Mutating a minibinder against a toxin-antitoxin translational repressor

The target was the cytotoxic translational repressor of a toxin-antitoxin stability system from Hyphomicrobiales, or possibly one domain of it.

Target sequence: MKPVRYSKTAQKSLSRMQPKRQAGIKAKVDAFARGEKVDLKKLVGSPLVRIRVGDDRIIIDEQTNLVLVIDVGPRGGIYKE

Starting minibinder: QPEELSEEEQALENYINEMRKWARLQEQAEENGISEEVYKKYLKSKFLKEYKKAYKEAREVLEALQ

Predicted complex (target, then binder):
Amino acid sequence: MKPVRYSKTAQKSLSRMQPKRQAGIKAKVDAFARGEKVDLKKLVGSPLVRIRVGDDRIIIDEQTNLVLVIDVGPRGGIYKE
Amino acid sequence: QPEELSEEEQALENYINEMRKWARLQEQAEENGISEEVYKKYLKSKFLKEYKKAYKEAREVLEALQ
């Protein structure tokens, strides 16, 4: 299983979510890090992978020996300022 | 092992922010029905320099986390 690291942005987003949504996102990230099949799309021209969990998206930068979670949240909410 | 309030952590967070921008741009392109080939070409012309700089600055910390 690859180690998982959440960005500060992703940690903040998770801490504000309802527990059920947070648990579902964490479970999906762990499944991905174990090499299990998940519903994902590789983003063009980058190392990024996008995983869907209900209405939420998980943006991952998969390094050789690291799963770096860039951000999580609903569509349009991942990059809110 | 979390690292906070360091130059290395700042470089990592900057890299992360550039990756977030990349992901948002692809979502916007998908919403507008733009093909992946057109979208990839547009991103290369507009984003590649910033991505390369951010990755270069974060490379050592990314390797250290692995």

All structures and changes in binding described here were predicted by computation, and none was measured.

The first candidate combined Glu31Asp in helix 1 of the binder with Tyr51Met in helix 3. Glu31 had formed a salt bridge with target Arg75, while Tyr51 had only grazed target Pro47. The result was a better predicted binder, and both mutations were carried forward. Asp31 kept the bridge, Met51 brushed target Gly45 and Ser46, and binder Arg20 gained a hydrogen bond to the backbone of target Lys80, although binder Glu27 lost its bridge to target Arg57. Neither mutation could be credited alone.

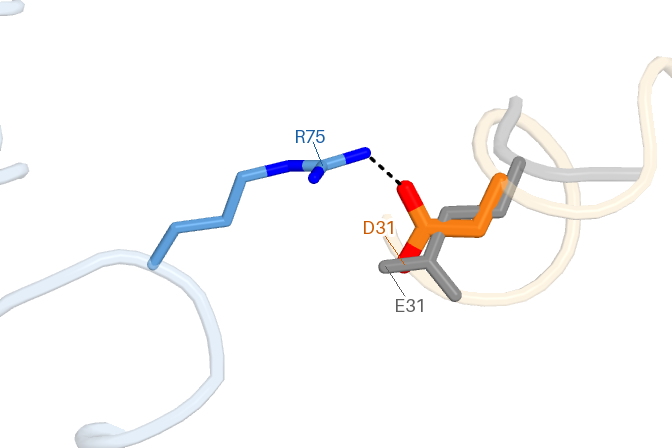
Glu31Asp beside target Arg75, with the old side chain in gray, the new one in orange and the target in blue. Throughout, dashed lines are the polar contacts of just the one model drawn; the text follows the consensus of the predictions, so the two can differ.

Gln66Asn shortened the binder's C-terminal residue, which had lain against target Gln63, Asn65 and Leu66 and hydrogen-bonded to Gln63 and the backbone of Thr64 and Asn65. This candidate was a poorer predicted binder than the best design so far. Asparagine kept the backbone bonds but lost Gln63 and Leu66, suggesting that glutamine's extra reach was useful.

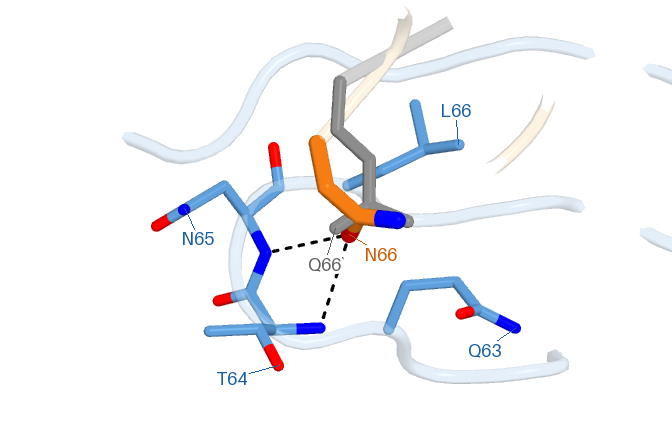
Gln66Asn with target Gln63, Thr64, Asn65 and Leu66.

In helix 1, Ala23Phe replaced an alanine resting on target Ile59, and Glu30Asn replaced a glutamate bridging target Lys41 and Arg50. Together they made a poorer predicted binder. Phe23 additionally reached target Leu43 and Ile78, but Asn30 had no lasting contact, and binder Trp22 lost its hydrogen bond to the backbone of target Val44. Lost charge pairing, crowding by the ring, or both may have been responsible.

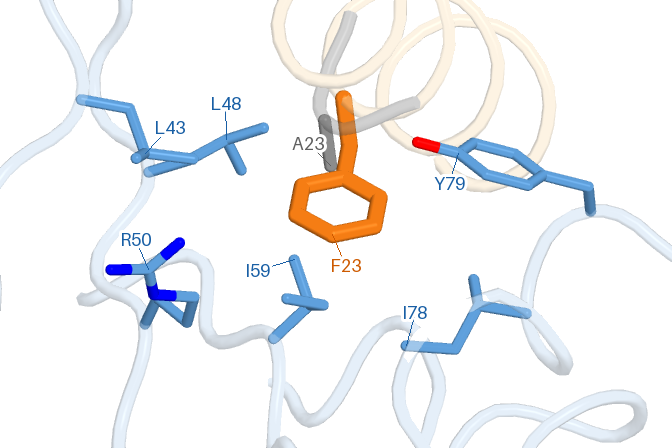
Ala23Phe among target Leu43, Leu48, Arg50, Ile59, Ile78 and Tyr79.

The next candidate carried Tyr15Gln and Arg20Gly, also in helix 1. Tyr15 had hydrogen-bonded to target Asp61. Arg20 had touched target Thr9 and Ile70, paired with Asp71 and bonded to the backbone of Ile78 and Lys80. This was a far poorer predicted binder. The binder shifted, Gln15 made no stable contact, and Gly20 scarcely reached Ile70. Two polar anchors had probably been lost at once, and glycine may also have weakened the helix.

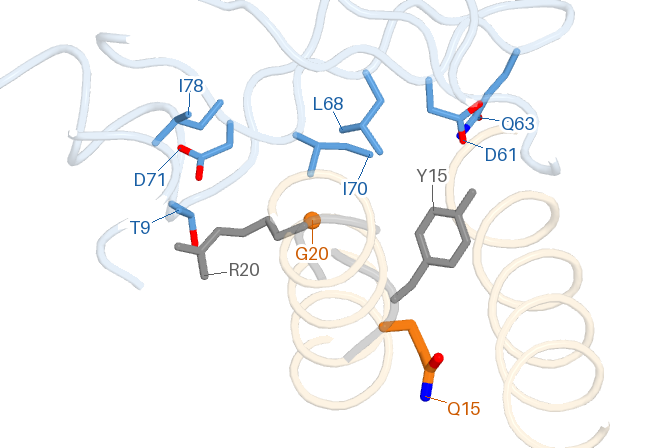
Arg20Gly and Tyr15Gln, with target residues including Thr9, Asp61, Ile70, Asp71 and Ile78.

Ala11Lys added a charge at a helix 1 position with no persistent target contact. The candidate was neither a better nor a poorer predicted binder, and the mutation was not kept. Lysine found no partner either, consistent with a position outside the interface.

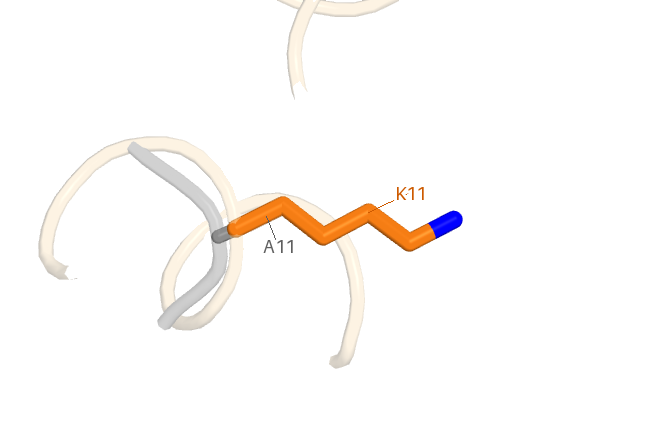
Ala11Lys, with no target residue near enough to be drawn.

Glu27Ile was then paired with Gln66Asn. In the best design so far, Glu27 in helix 1 had a salt bridge to target Arg75 and a hydrogen bond to Tyr79, while Gln66 lay along target Gln63 to Leu66. A poorer predicted binder resulted. Ile27 settled against target Arg50, Ile59, Ile78 and Tyr79, and binder Arg20 lost its bridge to target Asp71. Asn66 kept the Gln63 bond this time but again lost Leu66. Since Gln66Asn had been unfavorable alone, it could have accounted for the decline.

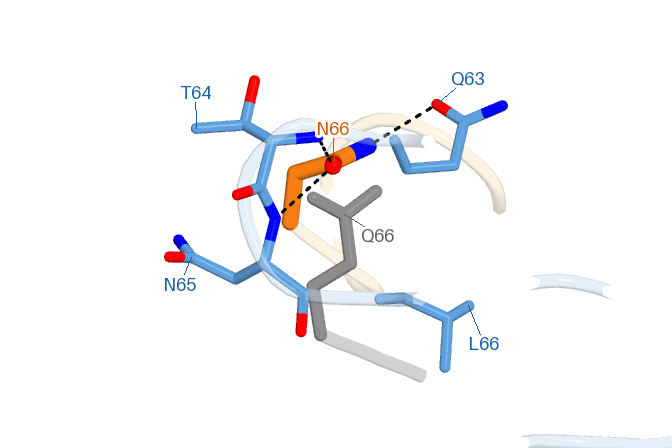
Gln66Asn in the double mutant, beside target Gln63 to Leu66.

Another candidate joined Glu27Ile to Arg24Val, one helical turn away, where the arginine, like Glu27, had leaned on target Tyr79. It was a better predicted binder and became the best design so far. Val24 still touched Tyr79, binder Gln28 now did too, and Ile27 lay against target Arg50, Arg57 and Ile59. Compact nonpolar side chains plausibly suited this surface, since arginine stems are themselves nonpolar, but the two contributions were not separated.

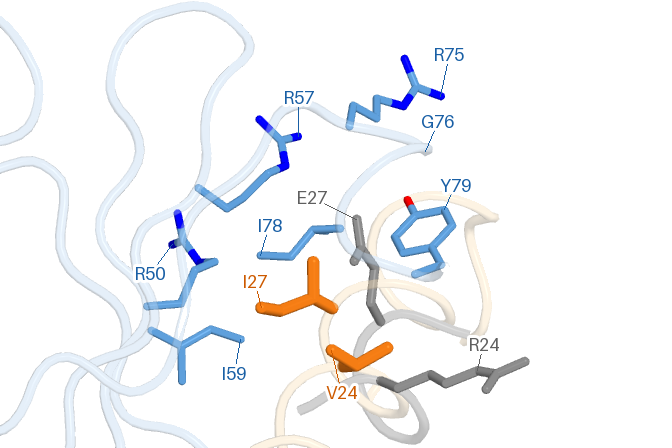
Glu27Ile and Arg24Val, with target residues including Arg50, Arg57, Ile59, Arg75 and Tyr79.

Met51Arg changed the helix 3 methionine, which by then rested on target Gly45 and Ser46. This gave a better predicted binder and was retained. Arg51 only skimmed Gly45, while binder Trp22 regained contacts with Gly45 and Ser46 that it had lost in the preceding step. The benefit may have been indirect, as the arginine's own contacts did not explain it.

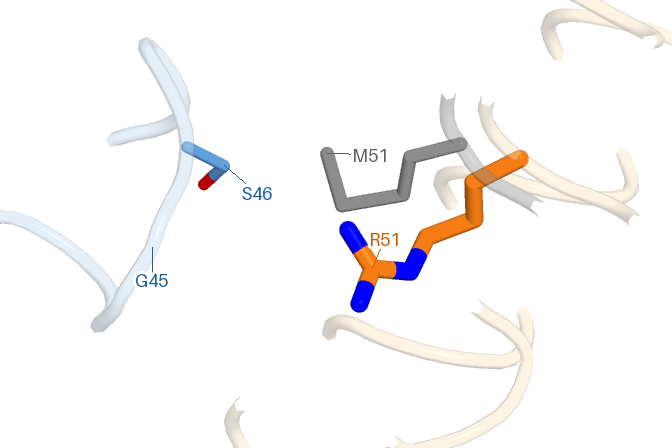
Met51Arg near target Gly45 and Ser46.

Glu13Gln removed the charge from a helix 1 residue lying against target Lys8. The candidate proved a better predicted binder, and the mutation was carried forward. Gln13 hydrogen-bonded to target Thr9 instead. An amide, able both to donate and to accept hydrogen bonds, may have fitted better than a carboxylate that had formed no salt bridge.

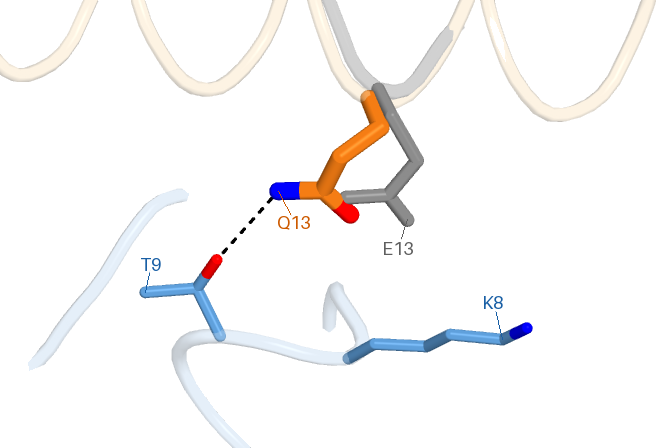
Glu13Gln beside target Lys8 and Thr9.

Gln26Phe in helix 1 came with Lys40Arg in helix 2. Both old residues had touched target Val44, and Gln26 had also bonded to its backbone and contacted target Leu43. The pair yielded a poorer predicted binder. Arg40 stayed on Val44 and Phe26 reached target Leu48, but the backbone bond vanished and binder Trp22 lost contact with target Val44 to Ser46. The new ring may have displaced the tryptophan.

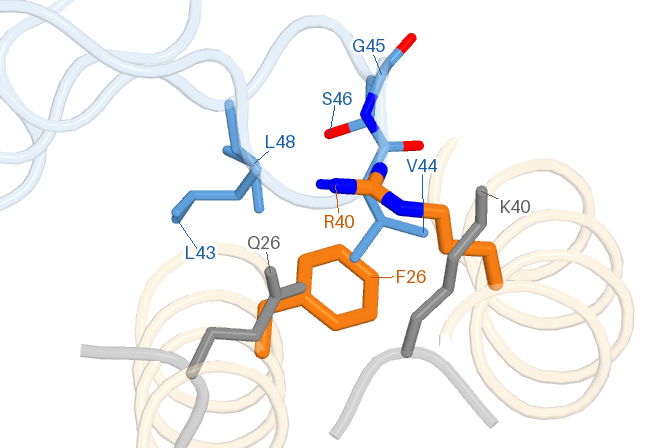
Gln26Phe and Lys40Arg with target Leu43 to Ser46 and Leu48.

Ile16Met altered a helix 1 residue seated on target Ser7, Leu68 and Ile70. It produced a far poorer predicted binder. Methionine kept those partners and added target Tyr6, but the hydrogen bonds from binder Gln13 to target Thr9 and from binder Gln66 to target Gln63 disappeared. The longer, flexible chain perhaps fitted less snugly, though the contacts hardly explained so large a loss.

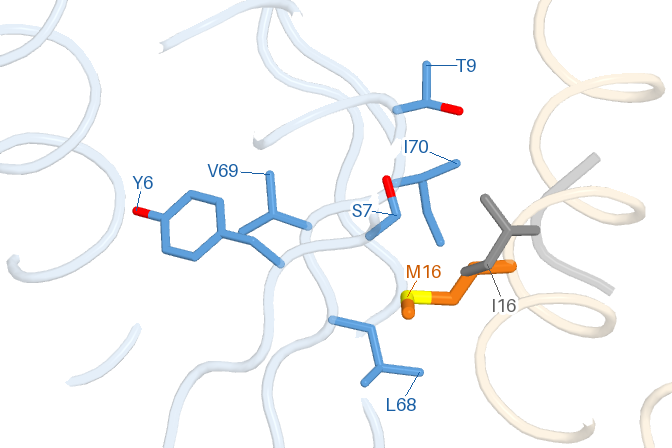
Ile16Met among target Tyr6, Ser7, Thr9 and Leu68 to Ile70.

Ala23Thr and Glu30Phe revisited the alanine on target Ile59 and the glutamate paired with target Lys41 and Arg50. This candidate was a far poorer predicted binder and could not be placed reliably on the target, so its contacts were unknown. Both candidates that enlarged residue 23 and removed the acid at 30 had thus fared badly, without revealing which change mattered more.

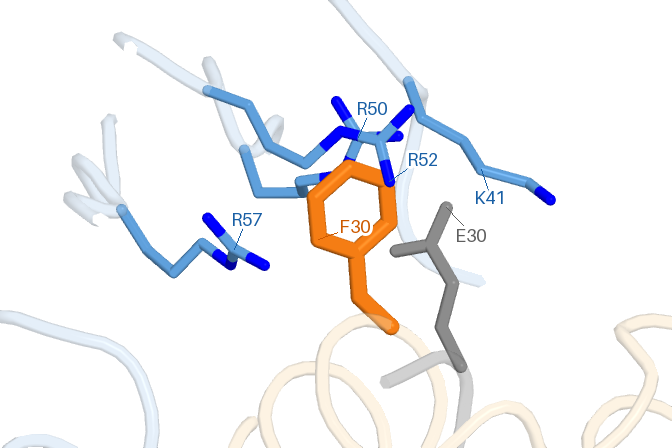
Glu30Phe, laid onto the earlier design's pose, with target Lys41, Arg50, Arg52 and Arg57.

Tyr15Thr exchanged the helix 1 tyrosine that had rested on target Asp61 and hydrogen-bonded to it. The outcome was a far poorer predicted binder. Thr15 held no lasting contact, the binder moved, and its Ile16 left target Ser7 and Leu68. Threonine also has a hydroxyl, but presumably could not extend it far enough to reach Asp61.

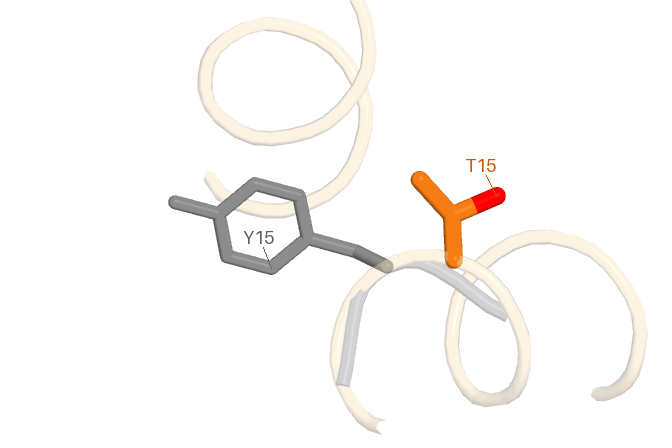
Tyr15Thr, with the old binder laid onto the new pose and no target residue near enough to be drawn.

Met19Val shortened a helix 1 side chain in contact with target Leu48. The mutant was a far poorer predicted binder. Valine touched both Leu48 and target Ile70, yet binder Trp22 lost target Val44 and Ser46, and binder Gln66 lost its bond to target Gln63. Branching near the backbone may have strained the helix or disturbed neighboring packing.

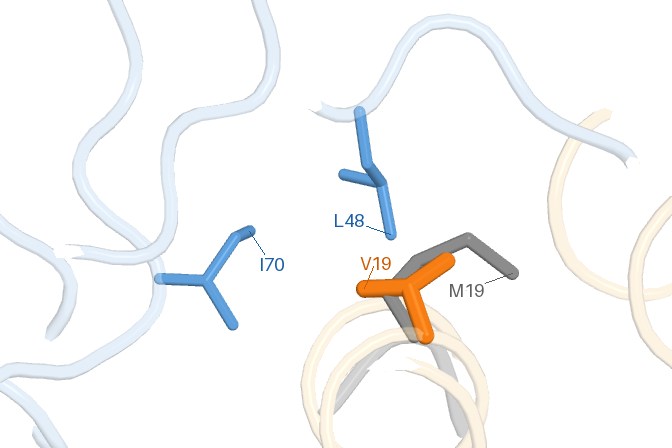
Met19Val with target Leu48 and Ile70.

Arg20Leu and Gln28Leu placed two leucines in helix 1. Arg20 had engaged target Ile70, Asp71 and the backbone of Ile78 and Lys80, while Gln28 had touched target Tyr79. A far poorer predicted binder emerged, with no trustworthy model of the complex. Leucine can supply none of arginine's polar bonds, so the loss of Arg20 was the likelier cause, although that residue was never mutated alone.

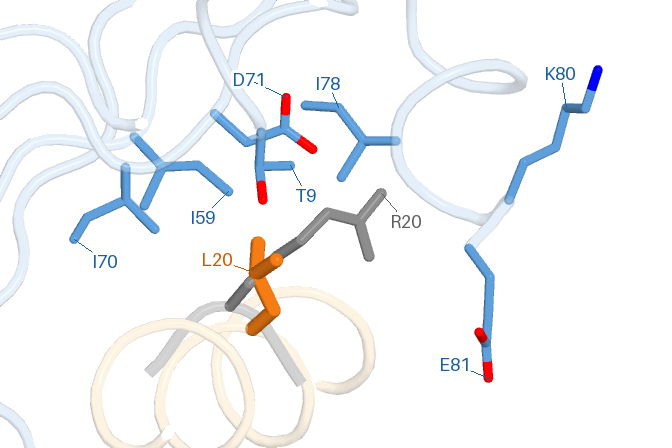
Arg20Leu, with target residues including Ile70, Asp71, Ile78 and Lys80.

Gln28Arg changed only the glutamine lying on target Tyr79. The candidate was about as good a predicted binder as the best design so far and was not adopted. Arginine kept the same contact, which apparently did not depend on the amide.

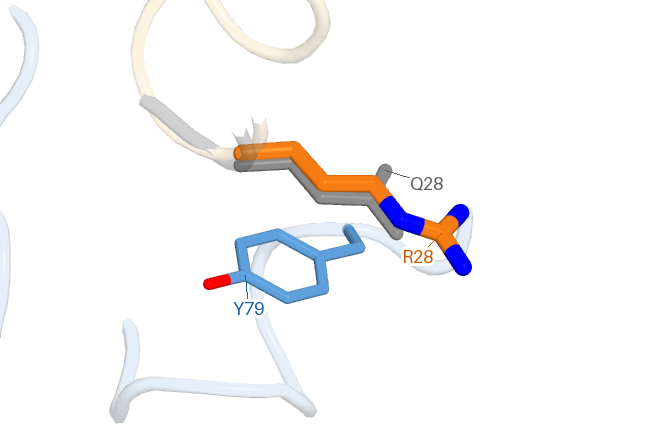
Gln28Arg beside target Tyr79.

The best design overall carried Glu13Gln, Arg24Val, Glu27Ile, Glu31Asp and Tyr51Arg, the last by way of methionine. It was a far better predicted binder than the starting design, with a confidently modelled interface.

Final sequence: QPEELSEEEQALQNYINEMRKWAVLQIQAEDNGISEEVYKKYLKSKFLKERKKAYKEAREVLEALQ

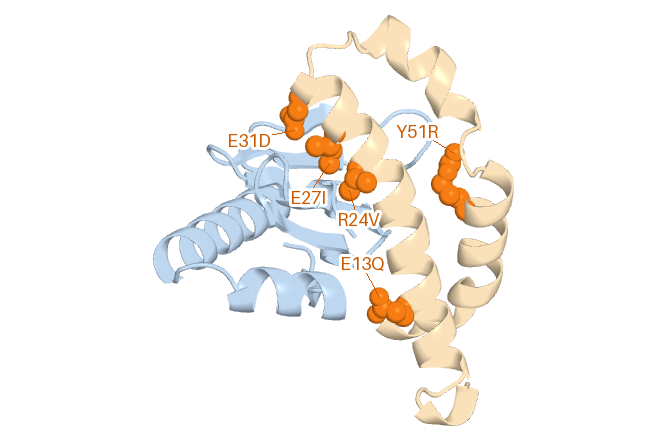
The final complex, with the target in pale blue, the binder in pale orange and side chains differing from the start as orange spheres.

The predictions favored an interface carried mainly by binder helix 1. Its nonpolar center placed branched Ile16 on target Leu68 and Ile70, unbranched Met19 on Leu48, aromatic Trp22 along the Leu43 to Ser46 loop, and small Ala23 on Ile59. Binder Val24 and Ile27, favored as a pair, extended that surface. Polar binder residues surrounded it: neutral Gln13 at target Thr9, Tyr15 at Asp61, Arg20 at Asp71, acidic Glu30 at Lys41 and Arg50, Asp31 now at Arg57, and the long amide of Gln66 along Gln63 to Leu66.

The predictions disfavored shortening binder Tyr15 or Gln66, and even conservative nonpolar swaps at positions 16 and 19. On the evidence of paired mutations, they also argued against removing the charges at 20 and 30 or adding bulk at 23 and 26. Touching more target residues was not enough to improve predicted binding when established hydrogen bonds or the packing of Trp22 were given up in exchange.